Engineer: The target is a TIR domain-containing protein from Alphaproteobacteria, and the site mixes hydrophobic helix surfaces with charged side chains and loop backbone. An antibody Fv has to cover the greasy parts while compensating any polar groups it takes away from water.

Target sequence: MGAHVFLSYASADRALADEITRSLGEAGLTVTRPDTIAAPTDGPSLDALKTALTNADVMIAIVPPTGTPGSNNVSFEVGAADALDKPVVAVTNDVSDAIDFGRFQPVSAKDLPDLVRHVRALLKGQ

Starting Fv: VH: QVQLVQSEAEVKKPGSSVKVSCKASGGTDSLYIISWVRQAPGQGLEWMGGILPLFDKANYAQKFQGRVTITADKSTSTAYMELSSLRSEDTAVYYCAREDHVPPYSRLWYIPYWGQGTLVTVSS VL: DIQMTQSPSSLSASVGDRVTITCRASQSIRKYLNWYQQKPGKAPKLLIYAASKLQSGVPSRFSGSGSGTDFTLTISSLQPEDFATYYCQQSYNRPLTFGQGTKVEIK

The two are predicted to dock like this:
Amino acid sequence: MGAHVFLSYASADRALADEITRSLGEAGLTVTRPDTIAAPTDGPSLDALKTALTNADVMIAIVPPTGTPGSNNVSFEVGAADALDKPVVAVTNDVSDAIDFGRFQPVSAKDLPDLVRHVRALLKGQ
Amino acid sequence: QVQLVQSEAEVKKPGSSVKVSCKASGGTDSLYIISWVRQAPGQGLEWMGGILPLFDKANYAQKFQGRVTITADKSTSTAYMELSSLRSEDTAVYYCAREDHVPPYSRLWYIPYWGQGTLVTVSS
Amino acid sequence: DIQMTQSPSSLSASVGDRVTITCRASQSIRKYLNWYQQKPGKAPKLLIYAASKLQSGVPSRFSGSGSGTDFTLTISSLQPEDFATYYCQQSYNRPLTFGQGTKVEIK
């Protein structure tokens, strides 16, 4: 049984989320995403989201590009995970910026093996 | 505008418990935490713990773990802090406070809204 | 736990003075620092969040600066209503911790 990862992302980042999901799955990790816990016509219910975040061992959040309208869903989900004491890894296409992506250093979206290493290190520290 | 109204001052004996209420009115559907901060006479501010009402998840400072219980009733928009096994050093003003999360970044929590405070006096 | 140390513990100043209060964290807290004002018998009032961002309704004579471990609250021209105790507070890690306070008194 692999560890559980919650992957938070805005719809504009769907393609990157699919890549990350594949890479984590190849590493033996179970990935839960907003679109896998949602009802067909609605986003995830609060109860479904609470269950997914509670069961997650780590969250990965894809941070929206600078200057693009961010997804309030991503900000809400990361804030909830932080308040639930879940480890959070921020993934961005632009690791060089003045924007604070939380208490963790961002990981480059262009280096998925490095992302997998960060996730595994966080899991070992649990 | 968010307003937090706390229950009235209490006088308690050592060894007893106190339960302070904090009713919220106004506000939004944003993500927030209700925290409890106490201040002994002439002293600074001390965070005791908080609850994330949407997830019914409470966290406590280690100093208070085992003596404090923080709960929330979403139907009445009321949070509660119960402190047991009271001692004279627990005499303080107990504040409830609403922490707001600043989108889009998850780590920034700040406390823009405070209750008026509840004085709890523990004396024999 | 992250210790927050304020300096000075108290100061005396006159209306119109420039007042500077410092806050030091025991480890880097980046910009996750807030400043509060508290008057006797009242709840704390948020002045500054994220080290330098002014809370709505707070006069522009208040400003904050710093990052990492060293932070400063400045009152550019002290007013009668500014005599109070000031607290810094880190929001980088839980438990949330406050500085011990700086009391600003009339000279």
């Amino acid at each position: 049984m692999g560890a559980h990862v919650f992957l938070s992302y805005a719809s504009a980042d769907r393609a990157l989320a699919d890549e990350i999901t594949r890479s984590l799955g190849e590493a033996g990790l179970t990935v839960t995403r907003p679109d896998t816990i949602a009802a067909p016509t609605d986003g995830p219910s609060l109860d479904a989201l609470k269950t997914a975040l509670t069961n997650a061992d780590v969250m990965i959040a894809i941070v929206p590009p600078t200057g693009t309208p961010g997804s309030n869903n991503v900000s809400f989900e990361v804030g909830a995970a932080d308040a639930l004491d879940k480890p959070v890894v921020a993934v961005t296409n632009d690791v060089s910026d003045a924007i604070d992506f939380g208490r963790f250093q961002p990981v480059s979206a262009k280096d998925l093996p490095d992302l997998v290493r960060h996730v595994r290190a966080l899991l070992k520290g649990q | 505008q968010v307003q937090l109204v706390q229950s009235e001052a209490e006088v308690k004996k050592p060894g007893s418990s106190v339960k302070v209420s904090c009713k919220a009115s106004g506000g939004t559907d944003s993500l927030y935490i209700i925290s409890w901060v106490r201040q002994a006479p002439g002293q600074g501010l001390e965070w005791m713990g908080g609850i994330l009402p949407l997830f019914d998840k409470a966290n406590y400072a280690q100093k208070f773990q085992g003596r404090v219980t923080i709960t929330a009733d979403k139907s009445t928009s009321t949070a509660y802090m119960e402190l047991s096994s009271l001692r004279s050093e627990d005499t303080a003003v107990y504040y409830c406070a609403r922490e707001d999360h600043v989108p889009p970044y998850s780590r920034l929590w700040y406390i823009p809204y405070w209750g008026q405070g509840t004085l709890v006096t523990v004396s024999s | 736990d992250i210790q927050m140390t304020q300096s000075p513990s108290s100061l005396s100043a006159s209306v119109g003075d420039r007042v500077t209060i410092t806050c030091r964290a025991s480890q880097s807290i980046r910009k996750y620092l807030n400043w509060y004002q508290q008057k006797p018998g009242k709840a704390p009032k948020l002045l500054i969040y994220a080290a330098s961002k002014l809370q709505s309704g707070v006069p522009s004579r208040f400003s904050g600066s710093g990052s990492g471990t060293d932070f400063t609250l400045t009152i550019s021209s002290l007013q009668p209503e500014d005599f109070a105790t000031y607290y810094c507070q880190q929001s980088y890690n839980r438990p949330l911790t406050f500085g011990q306070g700086t009391k600003v008194e009339i000279k």

Analyst: All structures and binding effects here are computed predictions, not measurements. H: and L: mark the binder's heavy and light chains, and target residues have no prefix. Numbering runs sequentially along each chain.

Engineer: H:K57A, in CDR-H2: keep or toss, binding-wise?

Analyst: Toss; predicted binding is far worse than for the starting design. H:K57 rests against target L84, and with alanine no reliable binding arrangement emerges. The lysine's long hydrocarbon stem may provide cover that a methyl group cannot.

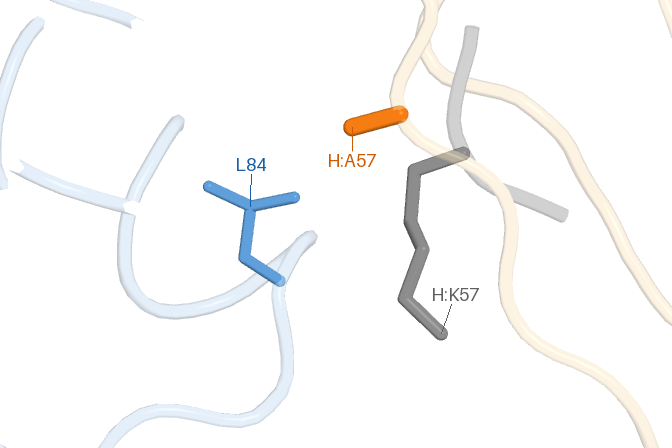
H:K57A beside target L84, with the old side chain gray, the new one orange and target residues blue. The close-ups each come from a single predicted structure, whose polar contacts are dashed; the text counts only contacts that most of the models share.

Engineer: How does H:P104Q, in CDR-H3, affect recognition of the target?

Analyst: Predicted recognition suffers, so the starting design remains the current lead. The proline only grazes S75, and the candidate's placement is uncertain, so contacts explain little. Proline's rigid ring may help shape the loop.

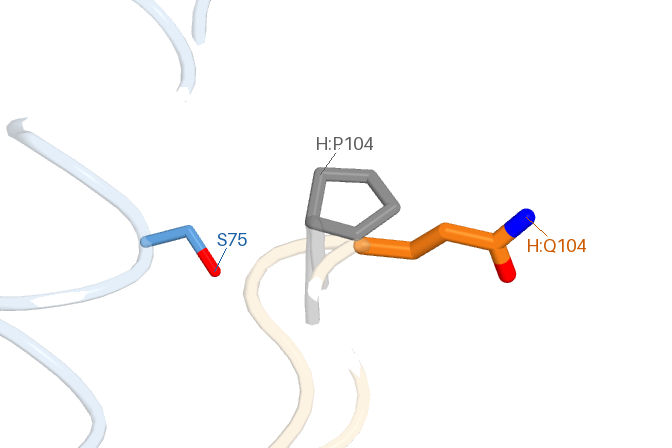
H:P104Q beside target S75.

Engineer: Does H:L54Y, in CDR-H2, impair binding?

Analyst: Yes, predicted binding is severely impaired. The leucine nestles against L46 and F76, whereas the tyrosine candidate cannot be placed with confidence. This hydrophobic patch probably has trouble accommodating a larger ring with a polar tip.

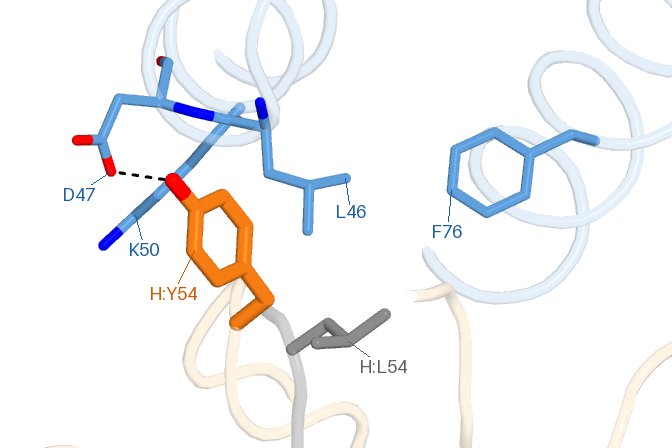
H:L54Y with target L46, D47, K50 and F76.

Engineer: Explain briefly how H:R107S, in CDR-H3, changes binding.

Analyst: It boosts predicted binding, and this candidate becomes the current lead. The arginine lies against G102 and R103, bringing two positive charges together. Serine instead hydrogen-bonds to the R103 backbone and touches R103 and F104. L:Y92 also gains contact with G102 and a hydrogen bond from its backbone to R103, though L:Y32 loses its bond to D100. Less repulsion and less bulk plausibly both help.

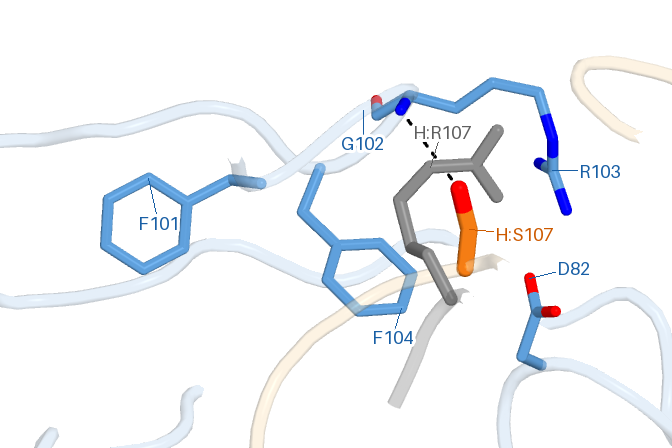
H:R107S with target D82, F101, G102, R103 and F104.

Engineer: Claim: the CDR-H3 candidate H:W109H and the current lead bind about equally. True or false?

Analyst: False; the candidate is predicted to bind worse, so tryptophan stays. Histidine preserves the hydrogen bond to D82 but gives up the packing against G79 and A83. Contacts shift elsewhere too, with H:F55 trading L53 for L46. The broad indole surface seems to matter beyond its hydrogen bond.

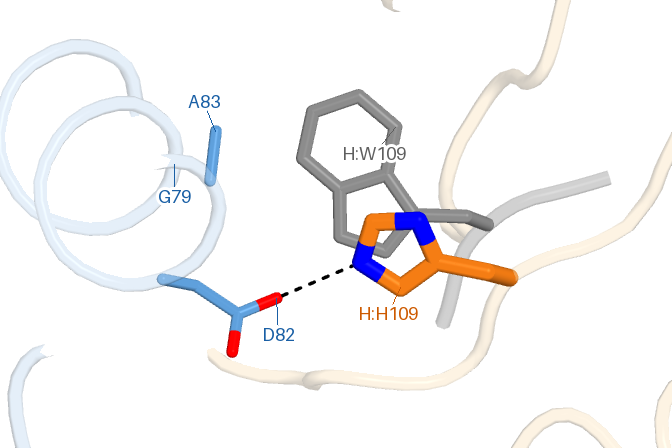
H:W109H with target G79, D82 and A83.

Engineer: Is the L:N93S version, altered in CDR-L3, a better binder than the current lead?

Analyst: No, they are predicted to be on par, and asparagine stays. Its hydrogen bond to R103 gives way to a glancing contact from the shorter serine. That bond apparently adds little, perhaps because water can replace it.

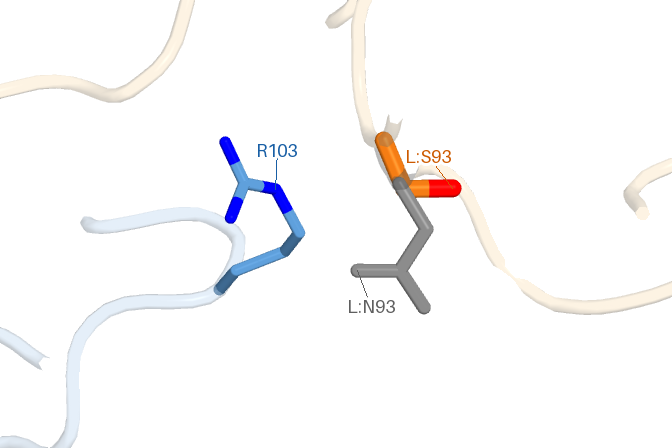
L:N93S beside target R103.

Engineer: H:L31F, in CDR-H1: keep or toss?

Analyst: Toss; predicted binding worsens sharply. Leucine fits against F76, G79 and A80, while phenylalanine yields no dependable model of the complex. Glycine and alanine let a partner come close to the helix, and a rigid aromatic ring may be too bulky at that distance.

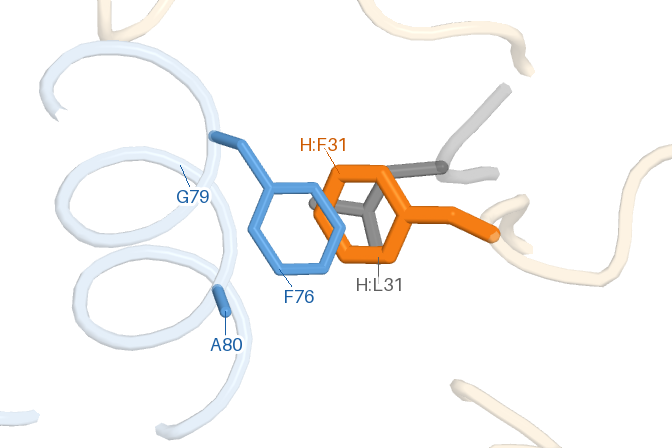
H:L31F with target F76, G79 and A80.

Engineer: What does H:W109M, in CDR-H3, do to recognition?

Analyst: Recognition is expected to suffer badly. Tryptophan covers G79 and A83 and bonds to D82, but the methionine candidate has no convincing placement. Methionine offers neither a flat ring nor a side-chain hydrogen-bond donor, which suggests that being hydrophobic is insufficient here.

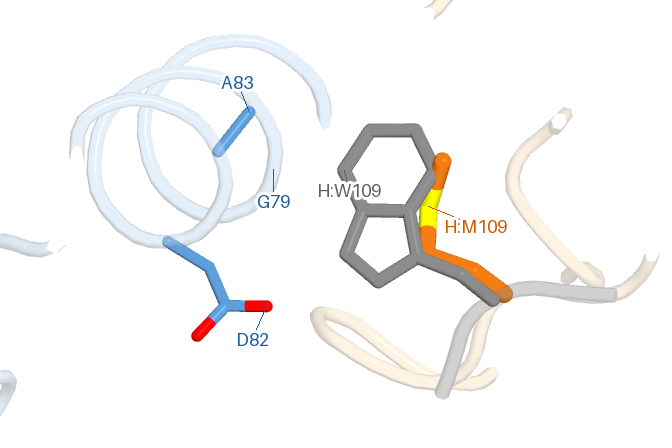
H:W109M laid onto the earlier design's pose, with target G79, D82 and A83.

Engineer: Does H:S107Y, in CDR-H3, impair binding?

Analyst: Yes, the prediction is a large loss. Serine sits against R103 and F104 and bonds to the R103 backbone; with tyrosine, the binding geometry is unresolved. Both carry a hydroxyl, but tyrosine holds it much farther out, on a ring that probably crowds the target loop.

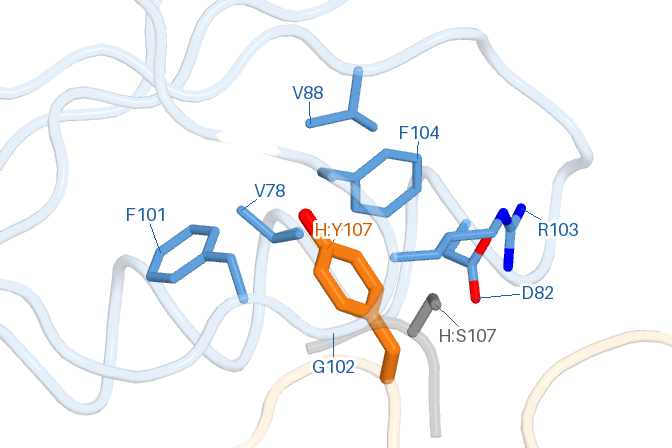
H:S107Y with target V78, D82, V88 and F101 through F104.

Engineer: How does H:Y105P, in CDR-H3, change binding?

Analyst: It boosts predicted binding and joins H:R107S in the current lead. Tyrosine lies against V63, P64, V74 and S75, whereas proline makes a backbone-to-backbone hydrogen bond with F101, necessarily through its carbonyl. H:P104 now settles against S75, and H:L54 against K50.

There are losses as well: the bonds from H:S107 to the R103 backbone and from H:W109 to D82, and the L:Y92 contact with G102. The contacts alone do not clearly explain the gain. Proline may hold the loop in a shape suited to binding.

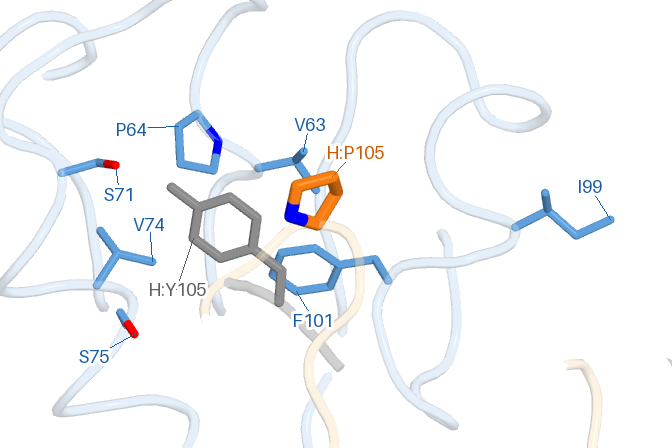
H:Y105P with target V63, P64, S71, V74, S75, I99 and F101.

Engineer: Claim: H:W109N, in CDR-H3, binds about as well as the current lead. True or false?

Analyst: False; its computed binding is far worse, with no trustworthy arrangement of the complex. In the current lead, tryptophan covers G79 and A83 without bonding to D82. Small, polar asparagine probably cannot replace that surface, consistent with the histidine result.

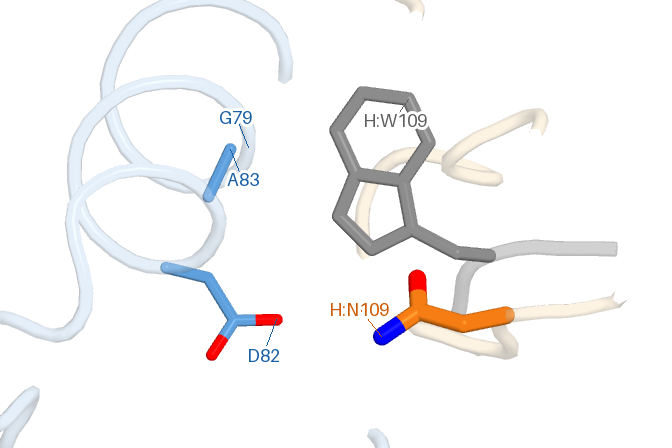
H:W109N with target G79, D82 and A83.

Engineer: Is the H:L31Q version, altered in CDR-H1, a better binder than the current lead?

Analyst: No, it is predicted to be a much poorer one. Glutamine retains F76 but loses G79 and A80. H:L54 also lets go of K50, and H:H101 of G79, although H:L52 gains A80 and L:Y32 gains D100. Together with phenylalanine, this suggests that the position needs both leucine's shape and its nonpolar character.

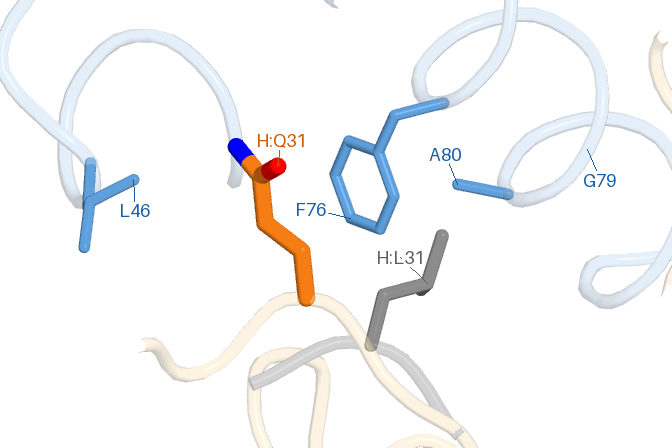
H:L31Q with target L46, F76, G79 and A80.

Engineer: H:P103G/H:S106N, both in CDR-H3: keep or toss?

Analyst: Keep; predicted binding improves, and both enter the current lead. H:P103 only brushes S75, while glycine hydrogen-bonds to it through its own backbone. H:S106 hardly reaches D100 and G102, while asparagine bonds to the D100 backbone and leans on F101. H:S107 and H:W109 both gain hydrogen bonds to D82, and the serine also packs against it.

Glycine may let the loop turn more freely while asparagine extends its polar reach. Because the mutations come together, neither can take the credit alone.

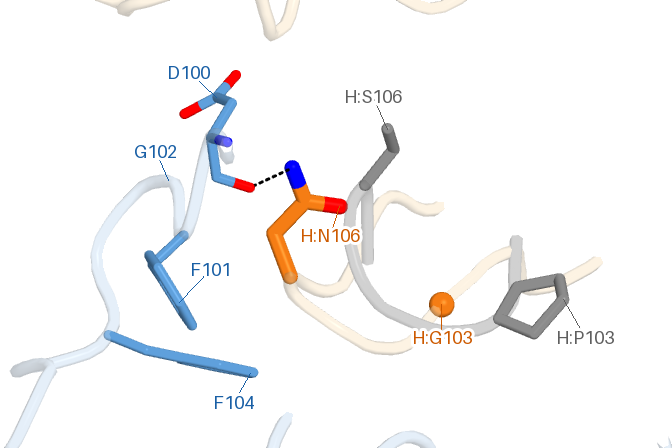
H:P103G/H:S106N, with the old binder laid onto the new pose, beside target D100, F101, G102 and F104.

Engineer: How does H:S107H, in CDR-H3, affect recognition?

Analyst: Predicted recognition suffers greatly, so serine stays. Histidine keeps contact with F104 and reaches V78 and F101, but forfeits the bond and packing with D82. The bonds from H:G103 to S75 and from H:N106 to D100 disappear, as does the H:P105 contact with F101. The ring seems to make its new contacts by displacing its neighbours.

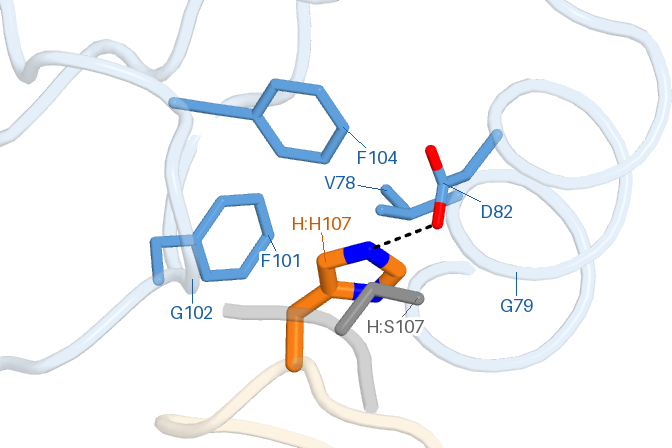
H:S107H with target V78, G79, D82, F101, G102 and F104.

Engineer: Does L:R30K, in CDR-L1, impair binding?

Analyst: No; predicted binding is about the same, and the current lead retains arginine. Both residues hydrogen-bond to the G102 backbone, and lysine adds some packing there. Either long, positively charged donor appears to serve.

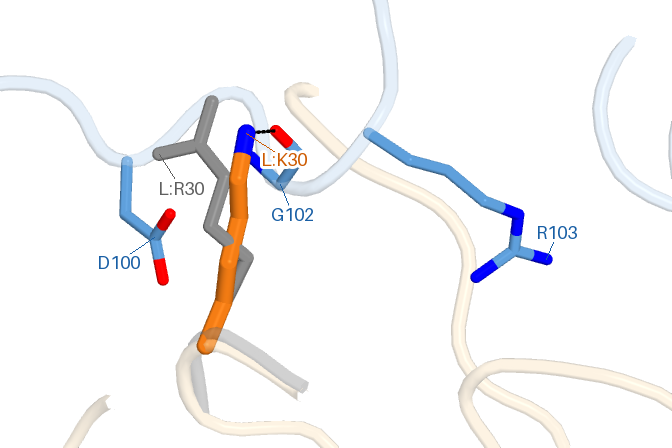
L:R30K with target D100, G102 and R103.

Engineer: Explain briefly how H:N106S/H:S107R, in CDR-H3, changes binding.

Analyst: It erodes predicted binding severely and is dropped. Both positions return to their starting residues. Serine loses the D100 backbone bond and F101 packing, merely skimming F104. Arginine lies against F101 and F104 but gives up D82. L:Y32 also loses its hold on R103, and H:L54 its packing against K50, while L:Y92 gains G102. The two effects cannot be separated, though the result fits the other signs that bulk at H:107 is unwelcome.

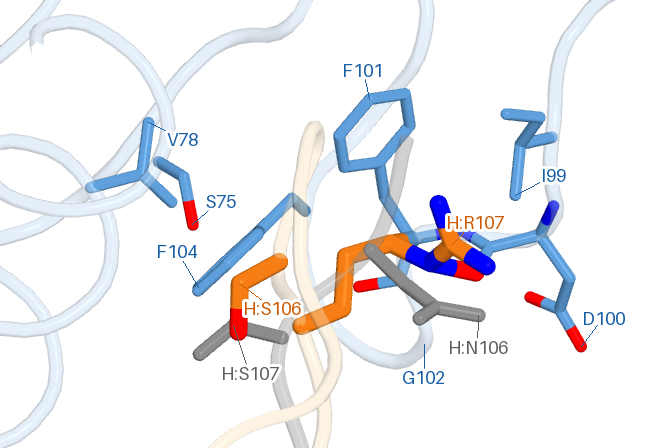
H:N106S/H:S107R with target S75, V78, I99 through G102, and F104.

Engineer: Which design comes out best overall?

Analyst: The one carrying H:P103G/H:Y105P/H:S106N/H:R107S, all in CDR-H3. It is predicted to bind far better than the start, and its interface is modelled with confidence.

Final Fv: VH: QVQLVQSEAEVKKPGSSVKVSCKASGGTDSLYIISWVRQAPGQGLEWMGGILPLFDKANYAQKFQGRVTITADKSTSTAYMELSSLRSEDTAVYYCAREDHVGPPNSLWYIPYWGQGTLVTVSS VL: DIQMTQSPSSLSASVGDRVTITCRASQSIRKYLNWYQQKPGKAPKLLIYAASKLQSGVPSRFSGSGSGTDFTLTISSLQPEDFATYYCQQSYNRPLTFGQGTKVEIK

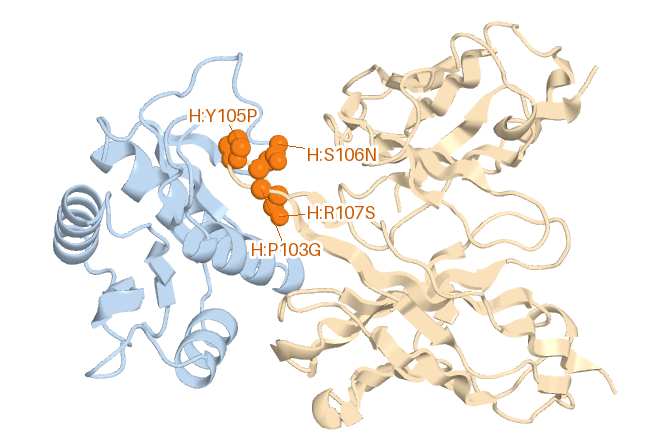
The whole final complex, with the target pale blue, the binder pale orange and side chains that differ from the start as orange spheres.

Engineer: What does this target want from a binder?

Analyst: The predictions favor closely fitted hydrophobic cover for the helices: leucine at H:31 against F76, G79 and A80, leucine at H:54 against L46, K50 and F76, and the long H:K57 side chain against L84. H:L52 and H:F55 extend that surface, though neither is tested by mutation. At H:109 they favor tryptophan, which spans G79 and A83 and can bond to D82.

In the preceding stretch of CDR-H3, they favor compact residues that shape the loop or make hydrogen bonds. These are prolines at H:104 and H:105, the pair H:G103 and H:N106 reaching S75 and the D100 backbone, and a small serine at H:107 beside D82 and F104. The light chain meets G102 and R103 and tolerates the conservative changes at L:30 and L:93.

The predictions argue against aromatic replacements for the leucines at H:31 and H:54, glutamine at H:31 or H:104, trimming H:K57 or H:W109, and bulk at H:107, where a positive charge may also repel R103.